Client: The target is a thioredoxin domain-containing protein from a bony vertebrate, possibly just one domain of it, and the binder is a nanobody.

Target sequence: MVGVKVIGNDSEFQPELTSAGSRLAVVKFTMAGCRPCVRISPAFNMLSNKYPHVVFLEVDVHVCQATAAANNISATPTFLFFRNKVRIDQYQGADASGLEEKIKQHFKKNYYCFHCLTLILLTKLT

Starting nanobody: QVQLQESGGGLEQPGGSLRLSCATSGVTGRIGEQGWYRQAPGKQRELVATFLSDGTTYYADFVEGRFTISRDNAKNTVYLQMNGLRPEDTAVYYCHAAIEDEDDWVDTMYWGQGTQVTVSS

Modelled complex:
Amino acid sequence: MVGVKVIGNDSEFQPELTSAGSRLAVVKFTMAGCRPCVRISPAFNMLSNKYPHVVFLEVDVHVCQATAAANNISATPTFLFFRNKVRIDQYQGADASGLEEKIKQHFKKNYYCFHCLTLILLTKLT
Amino acid sequence: QVQLQESGGGLEQPGGSLRLSCATSGVTGRIGEQGWYRQAPGKQRELVATFLSDGTTYYADFVEGRFTISRDNAKNTVYLQMNGLRPEDTAVYYCHAAIEDEDDWVDTMYWGQGTQVTVSS
Repeated sequence: MVGVKVIGNDSEFQPELTSAGSRLAVVKFTMAGCRPCVRISPAFNMLSNKYPHVVFLEVDVHVCQATAAANNISATPTFLFFRNKVRIDQYQGADASGLEEKIKQHFKKNYYCFHCLTLILLTKLT
Repeated sequence: QVQLQESGGGLEQPGGSLRLSCATSGVTGRIGEQGWYRQAPGKQRELVATFLSDGTTYYADFVEGRFTISRDNAKNTVYLQMNGLRPEDTAVYYCHAAIEDEDDWVDTMYWGQGTQVTVSS
């Protein structure tokens, strides 16, 4: 079962982004005592199962203070989107529909490009 | 506008005590937590202690029972009682609050300007 990987300290974050590679990585920044963070947590877990080719990470800003600072986190929940270790987008707030639309946006972009490349290659083989 | 006002820093001898205060004003939403961070020269900012809205407290391991966080709910003010001060406690201490925005889907993090604590060697 694919699920959310909880980052245990600041030294674990960059290796997990490296491991995600060219896959989309969605990073939830959260904080103890954050009711909006608790509210969206079930949906975040469900999305991790719905999009098994997307890497879902969770970072607590108290546990990973340097990581939160380096990424300029000023509110929770904040979702950062990475590909090839580059931050490509963000989404802020406990709104599961808005979060999923962001995931689809970055998934659809790659899907369309992948389909175009595949069709071109198949055409050249014939 | 949310504002955090810090006070109580200063110079102290090893083994001495200081009490830091942070008053939070302009709050329109639920305060999820209030607490203290510190940053020594050349080091990363680190959590010292936090007080959650449900009364739960957390202390960093380096505190070793020497500091106590408390809150006056009527004033939205948190205190850090610092006892048994050591030279390695020398740092700028920042007040922190996380506050749920009105009708919003986030807790926003606010920081004070910092108060210097210096413990002589």

What is the site like?

Consultant: It is mostly loops. The target's Met31 to Cys34 lead into a helix carrying Arg35 and Pro36, with His62, Ser74 to Thr76 and Gln92 to Asp95 nearby. Numbering is sequential along each chain, not an antibody scheme. All structures and binding changes here come from computer prediction, not experiment.

Client: What does mutating the binder's Asp107 to Tyr do?

Consultant: The design ranks about the same, so the start remains the baseline, the best so far. This CDR3 position keeps its backbone hydrogen bond to target Thr76 and its contact with Cys34. The ring adds target Met31 and Gly33, but the binder's Val106 loses contacts, perhaps cancelling the gain.

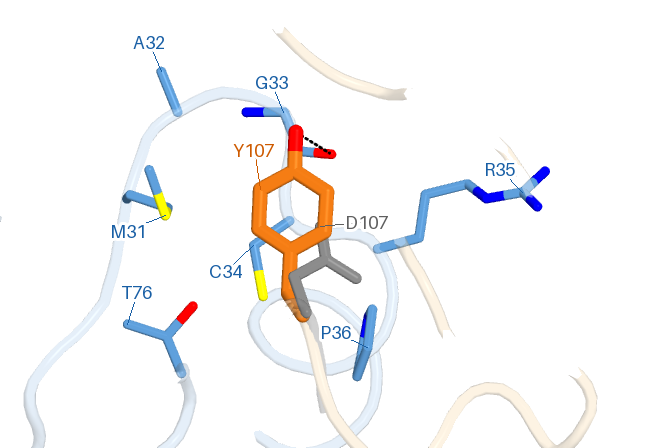
Asp107 to Tyr near target Met31, Cys34 and Thr76, with the old side chain gray, the new one orange and target residues blue. Dashes in these pictures mark polar contacts in a single prediction; the description keeps to bonds found in a majority of the models.

Client: And Trp105 to Thr together with Met109 to Ile?

Consultant: Computed binding goes up sharply, and this becomes the baseline. Both CDR3 positions keep their backbone bonds, 105 to target Ala94 and 109 to Ser74. Thr gives up Trp's packing on target Gly93 and Ala94, while Ile keeps Met31 but loses Val61. Branched residues may favor an extended backbone, but neither mutation can be credited alone.

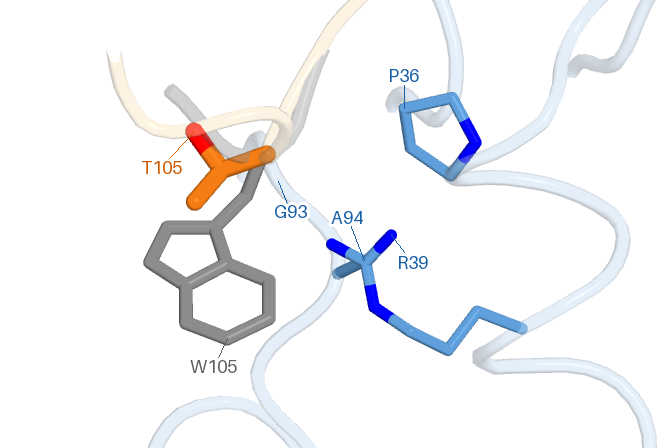
Trp105 to Thr beside target Gly93 and Ala94.

Client: What about His96 to Arg with Glu100 to Arg?

Consultant: That design ranks far worse. In CDR3, His96 rests against target His62, which Arg only grazes. Arg100 bonds to the backbone of target Gly33 but puts a positive charge beside Arg35, where Glu is complementary. Repulsion is plausible, though either mutation could be responsible.

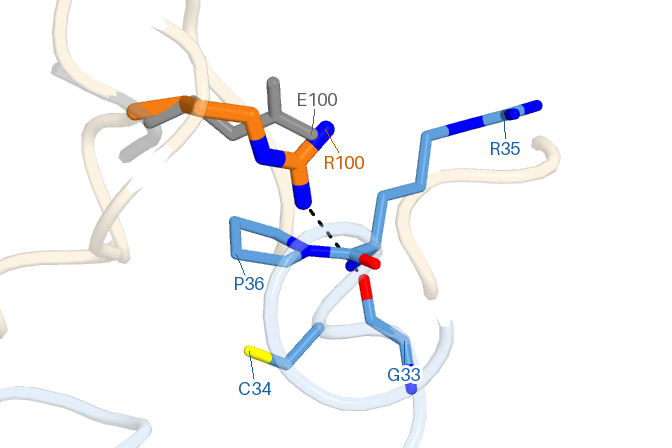
Glu100 to Arg near target Gly33, Arg35 and Pro36.

Client: How does Thr105 to Gln fare?

Consultant: It ranks higher and is carried forward. The backbone bond to target Ala94 stays, and the longer side chain adds a hydrogen bond to that residue's backbone, which probably explains the gain.

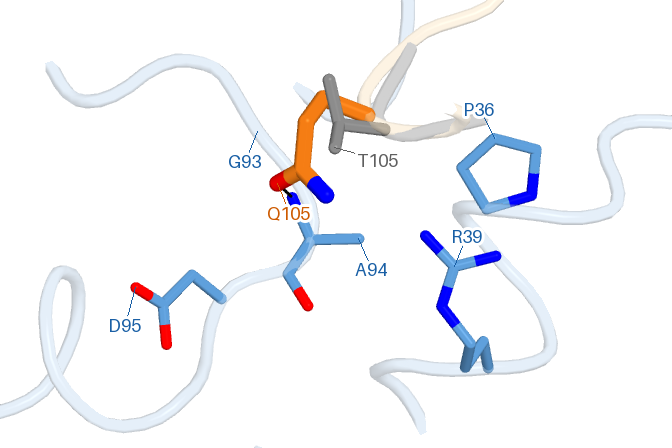
Thr105 to Gln beside target Ala94 and Asp95.

Client: In CDR1, what about Glu33 to Val?

Consultant: Computed binding is essentially unchanged, and Glu stays. Val still contacts target Met31 and His62, but the hydrogen bonds to His62 from this position and framework Tyr37 disappear. Packing may matter more here than those bonds.

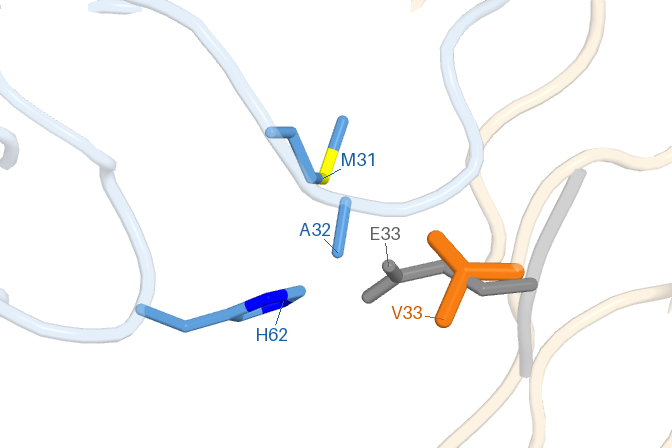
Glu33 to Val near target Met31 and His62.

Client: And Arg30 to Phe?

Consultant: This is a better predicted binder, and the new baseline. Arg30 in CDR1 bonds to the backbone of target Gly33 but lies against the like-charged Arg35. Phe loses the bond and keeps the Arg35 contact without the repulsion. Aromatic rings also generally pair well with arginine.

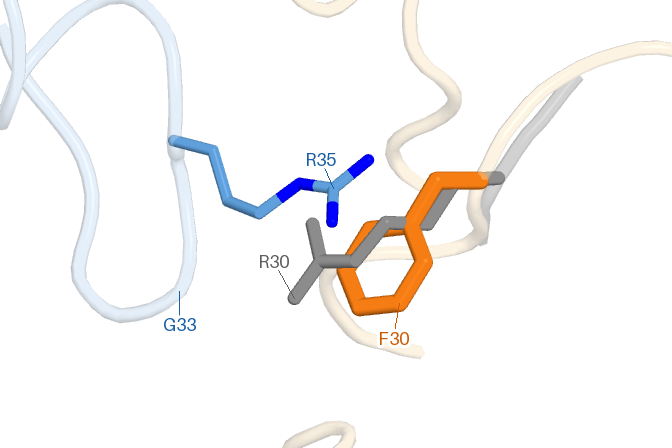
Arg30 to Phe near target Gly33 and Arg35.

Client: What happens with Phe30 to Ile?

Consultant: It ranks lower, so Phe stays. Ile hardly reaches target Arg35, and the binder's Thr50 loses contact with target His62. Being hydrophobic is apparently not enough at position 30.

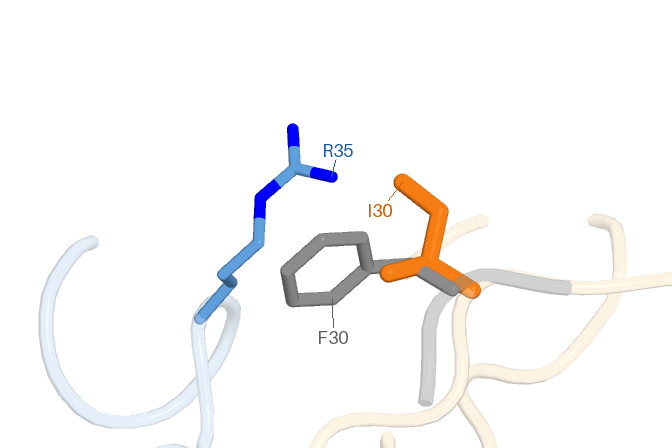
Phe30 to Ile beside target Arg35.

Client: And Ile109 to Leu?

Consultant: Computed binding goes down, and Ile is kept. Leu makes the same contacts with target Met31 and Ser74, though the binder's His96 loses target His62. The contacts explain little, so the different branching may be what matters.

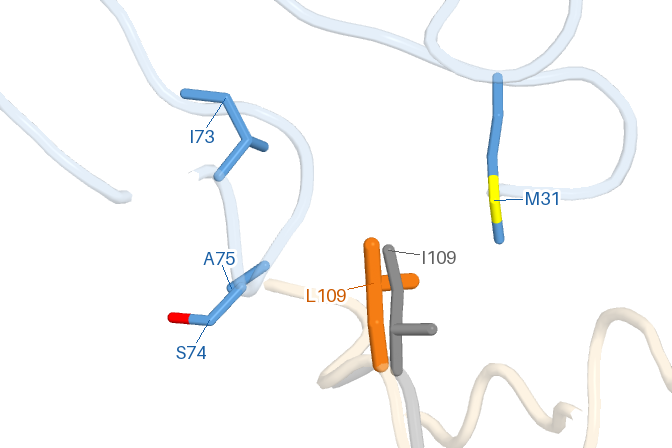
Ile109 to Leu near target Met31 and Ser74.

Client: What does Asp107 to Pro do?

Consultant: The design ranks far lower and is dropped. No reliable bound arrangement emerges, so its contacts are unknown. Proline lacks a backbone NH and restricts the chain, which could disrupt the pairing Asp makes with target Thr76.

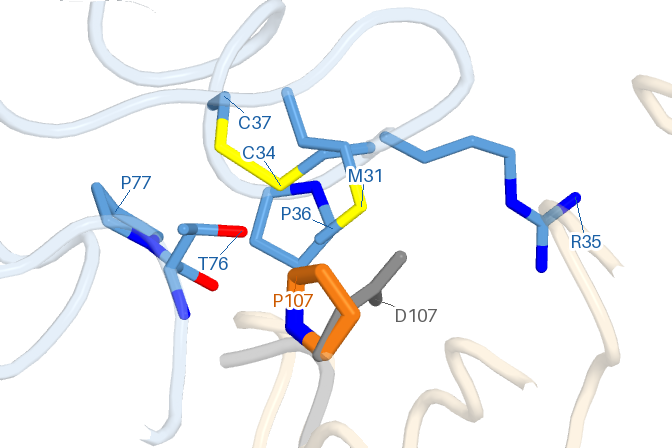
Asp107 to Pro, laid onto the baseline's pose, near target Cys34 and Thr76.

Client: What about Asp107 to Tyr on the present baseline?

Consultant: Here it is a poorer predicted binder. Tyr keeps target Thr76 and Cys34, touches Pro36 and bonds to the backbone of Gly33 and Arg35. However, the binder's Thr50 and Leu52 lose target His62 and Ala32. In both backgrounds, the ring seems to gain contacts at other residues' expense.

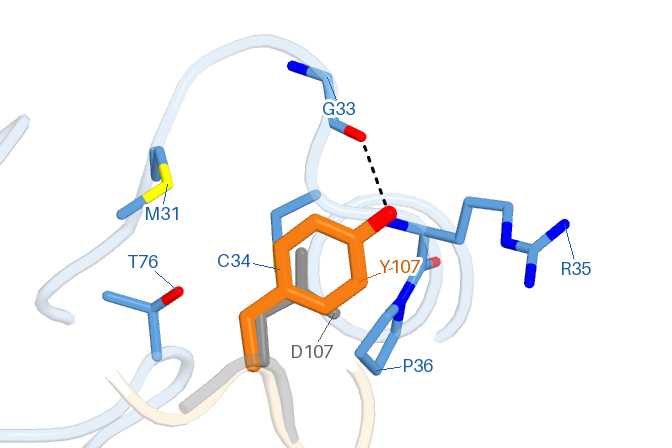
Asp107 to Tyr near target Gly33, Arg35, Pro36 and Thr76.

Client: In CDR2, how about Thr50 to Lys?

Consultant: It ranks worse. Thr sits against target His62, whereas Lys merely brushes Ala32. New hydrogen bonds form elsewhere, but the binder's Glu33 loses target Met31 and His62, suggesting that the long, charged side chain shifts the binder.

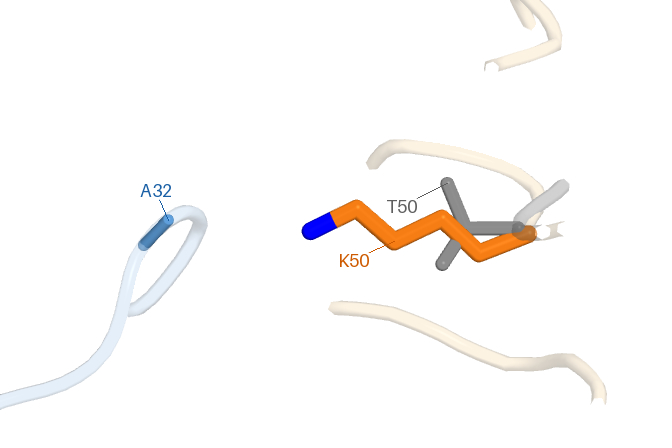
Thr50 to Lys near target Ala32, with the old binder laid onto the new pose.

Client: And Phe30 to Ala?

Consultant: Computed binding goes down. Like Ile, Ala scarcely touches target Arg35. The binder also loses Thr50's contact with target His62 and Gln105's bond to Asp95. This again points to the value of the ring.

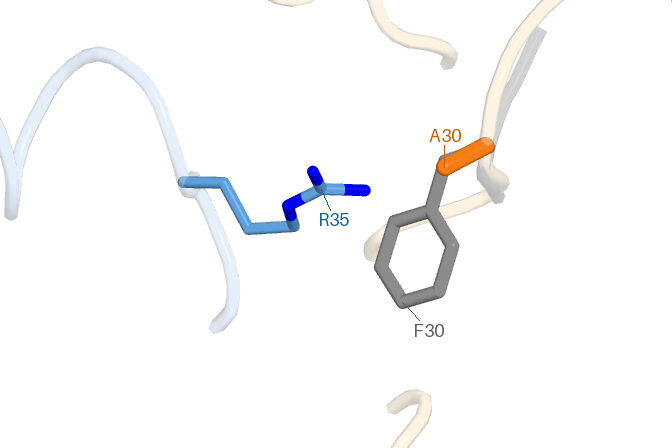
Phe30 to Ala beside target Arg35.

Client: What if Phe30 to Arg is combined with Ile109 to Leu?

Consultant: The result is a much poorer predicted binder. Arg regains its bond to target Gly33 along with the like charge beside Arg35, while Leu keeps Ile's contacts. Each residue is also disfavored in a single comparison, so both probably contribute.

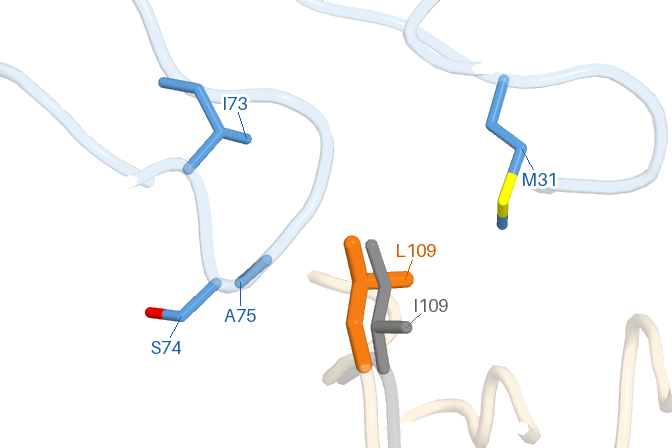
Ile109 to Leu near target Met31 and Ser74.

Client: How does Glu33 to Val do with Phe30 in place?

Consultant: It ranks level with the baseline, which stands. Val again keeps the packing on target Met31 and His62. Both hydrogen bonds to His62 go, as does the contact from binder Thr50, so position 33 does not appear to need a charge.

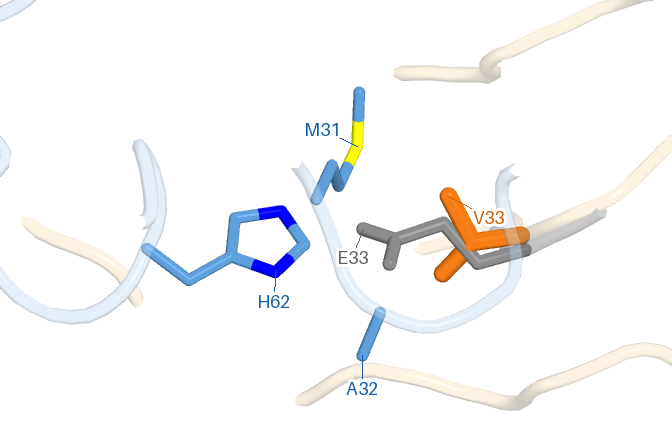
Glu33 to Val near target Met31 and His62.

Client: And Gly32 to Tyr with Asp107 to Asn?

Consultant: Computed binding goes down steeply. In CDR1, Gly32 hardly meets the target, while Tyr lies along its Met31 to Cys34 loop. Asn keeps Asp's contacts and adds a bond to target Thr76. Yet the binder's Thr50, Leu52 and Val106 lose contacts. Crowding or the lost negative charge could be responsible, and the two cannot be separated.

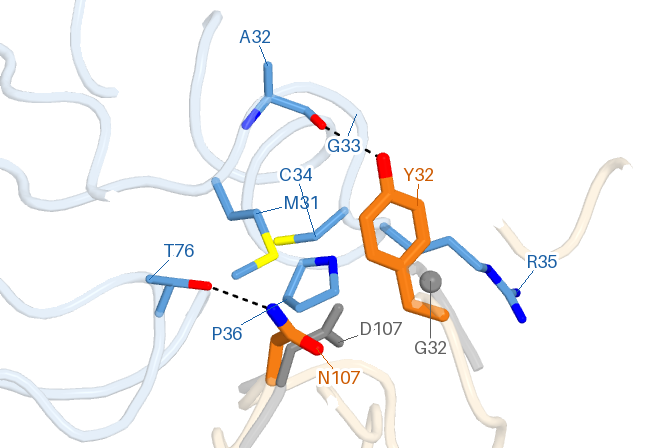
Gly32 to Tyr and Asp107 to Asn around target Met31 to Pro36 and Thr76.

Client: What about Glu100 to Asp with Ile109 to Gly?

Consultant: That ranks much worse. The shorter Asp keeps target Pro36 but loses the salt bridge to Arg35. Gly keeps the backbone bond to target Ser74 but has no side chain to cover Met31. Several contacts with target His62 go too, and either mutation could drive the drop.

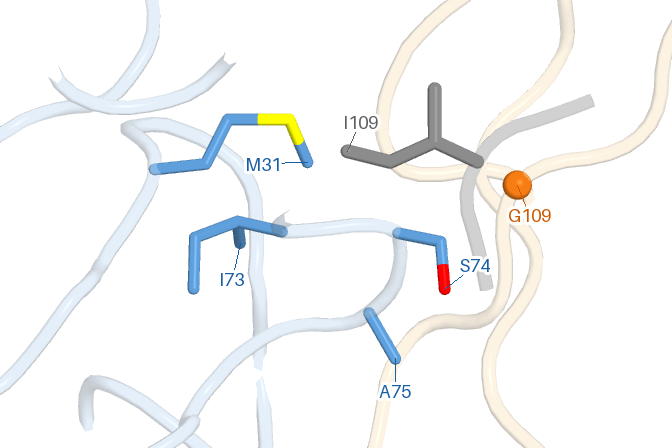
Ile109 to Gly near target Met31 and Ser74.

Client: And Ala98 to Val?

Consultant: It is a far poorer predicted binder. Both residues touch target Met31 from CDR3, but with Val, the binder's Glu33 loses Met31 and its Thr50 and His96 lose target His62. The space probably fits only a small side chain, with anything larger pushing the surfaces apart.

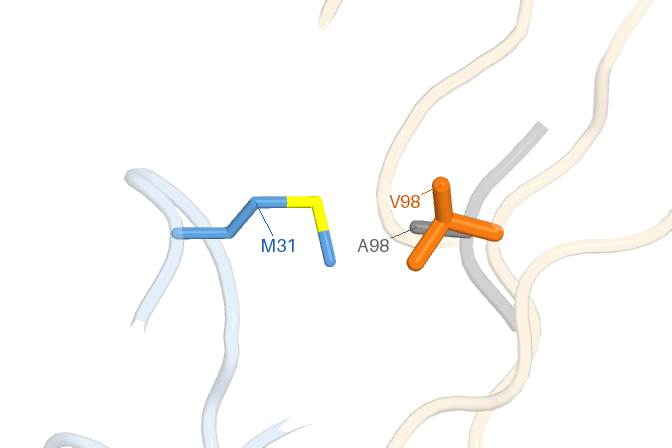
Ala98 to Val against target Met31.

Client: What does Val106 to Thr do?

Consultant: The ranking hardly moves, and Val stays. The similarly shaped Thr keeps target Thr76 and Gln92 but loses Ala75, so this CDR3 position seems to tolerate some polarity.

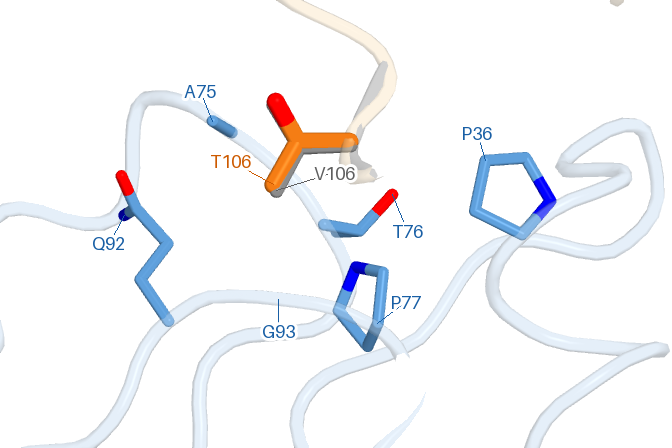
Val106 to Thr near target Ala75, Thr76 and Gln92.

Client: Which design is best overall?

Consultant: The one carrying Arg30 to Phe, Trp105 to Gln and Met109 to Ile. It ranks far better than the start, and its interface is predicted with confidence.

Final sequence: QVQLQESGGGLEQPGGSLRLSCATSGVTGFIGEQGWYRQAPGKQRELVATFLSDGTTYYADFVEGRFTISRDNAKNTVYLQMNGLRPEDTAVYYCHAAIEDEDDQVDTIYWGQGTQVTVSS

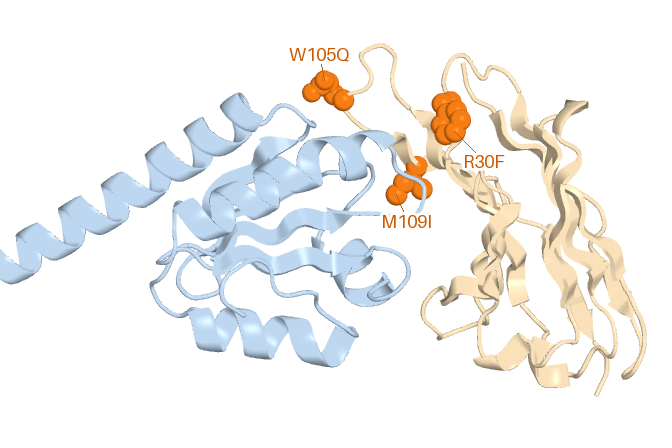
The final complex, with the target pale blue, the binder pale orange and side chains that differ from the start as orange spheres.

Client: So what does this target want from a binder?

Consultant: The predictions favor a CDR3 whose positions 105, 107 and 109 pair with the backbone of target Ala94, Thr76 and Ser74. They prefer Gln at 105 for its extra hydrogen bonding, Asp at 107, and Ile over Leu at 109. Target Arg35 is best met by aromatic Phe30, with Glu100 supplying a salt bridge. Around target Met31 and His62, they favor a close fit with small Ala98 and Thr50, while position 33 accepts Glu or Val, and 106 accepts Val or Thr.

They disfavor positive charge beside target Arg35, Ile or Ala at 30, Pro at 107, and extra bulk at 50 or 98. Added contacts are not expected to help when they displace existing ones.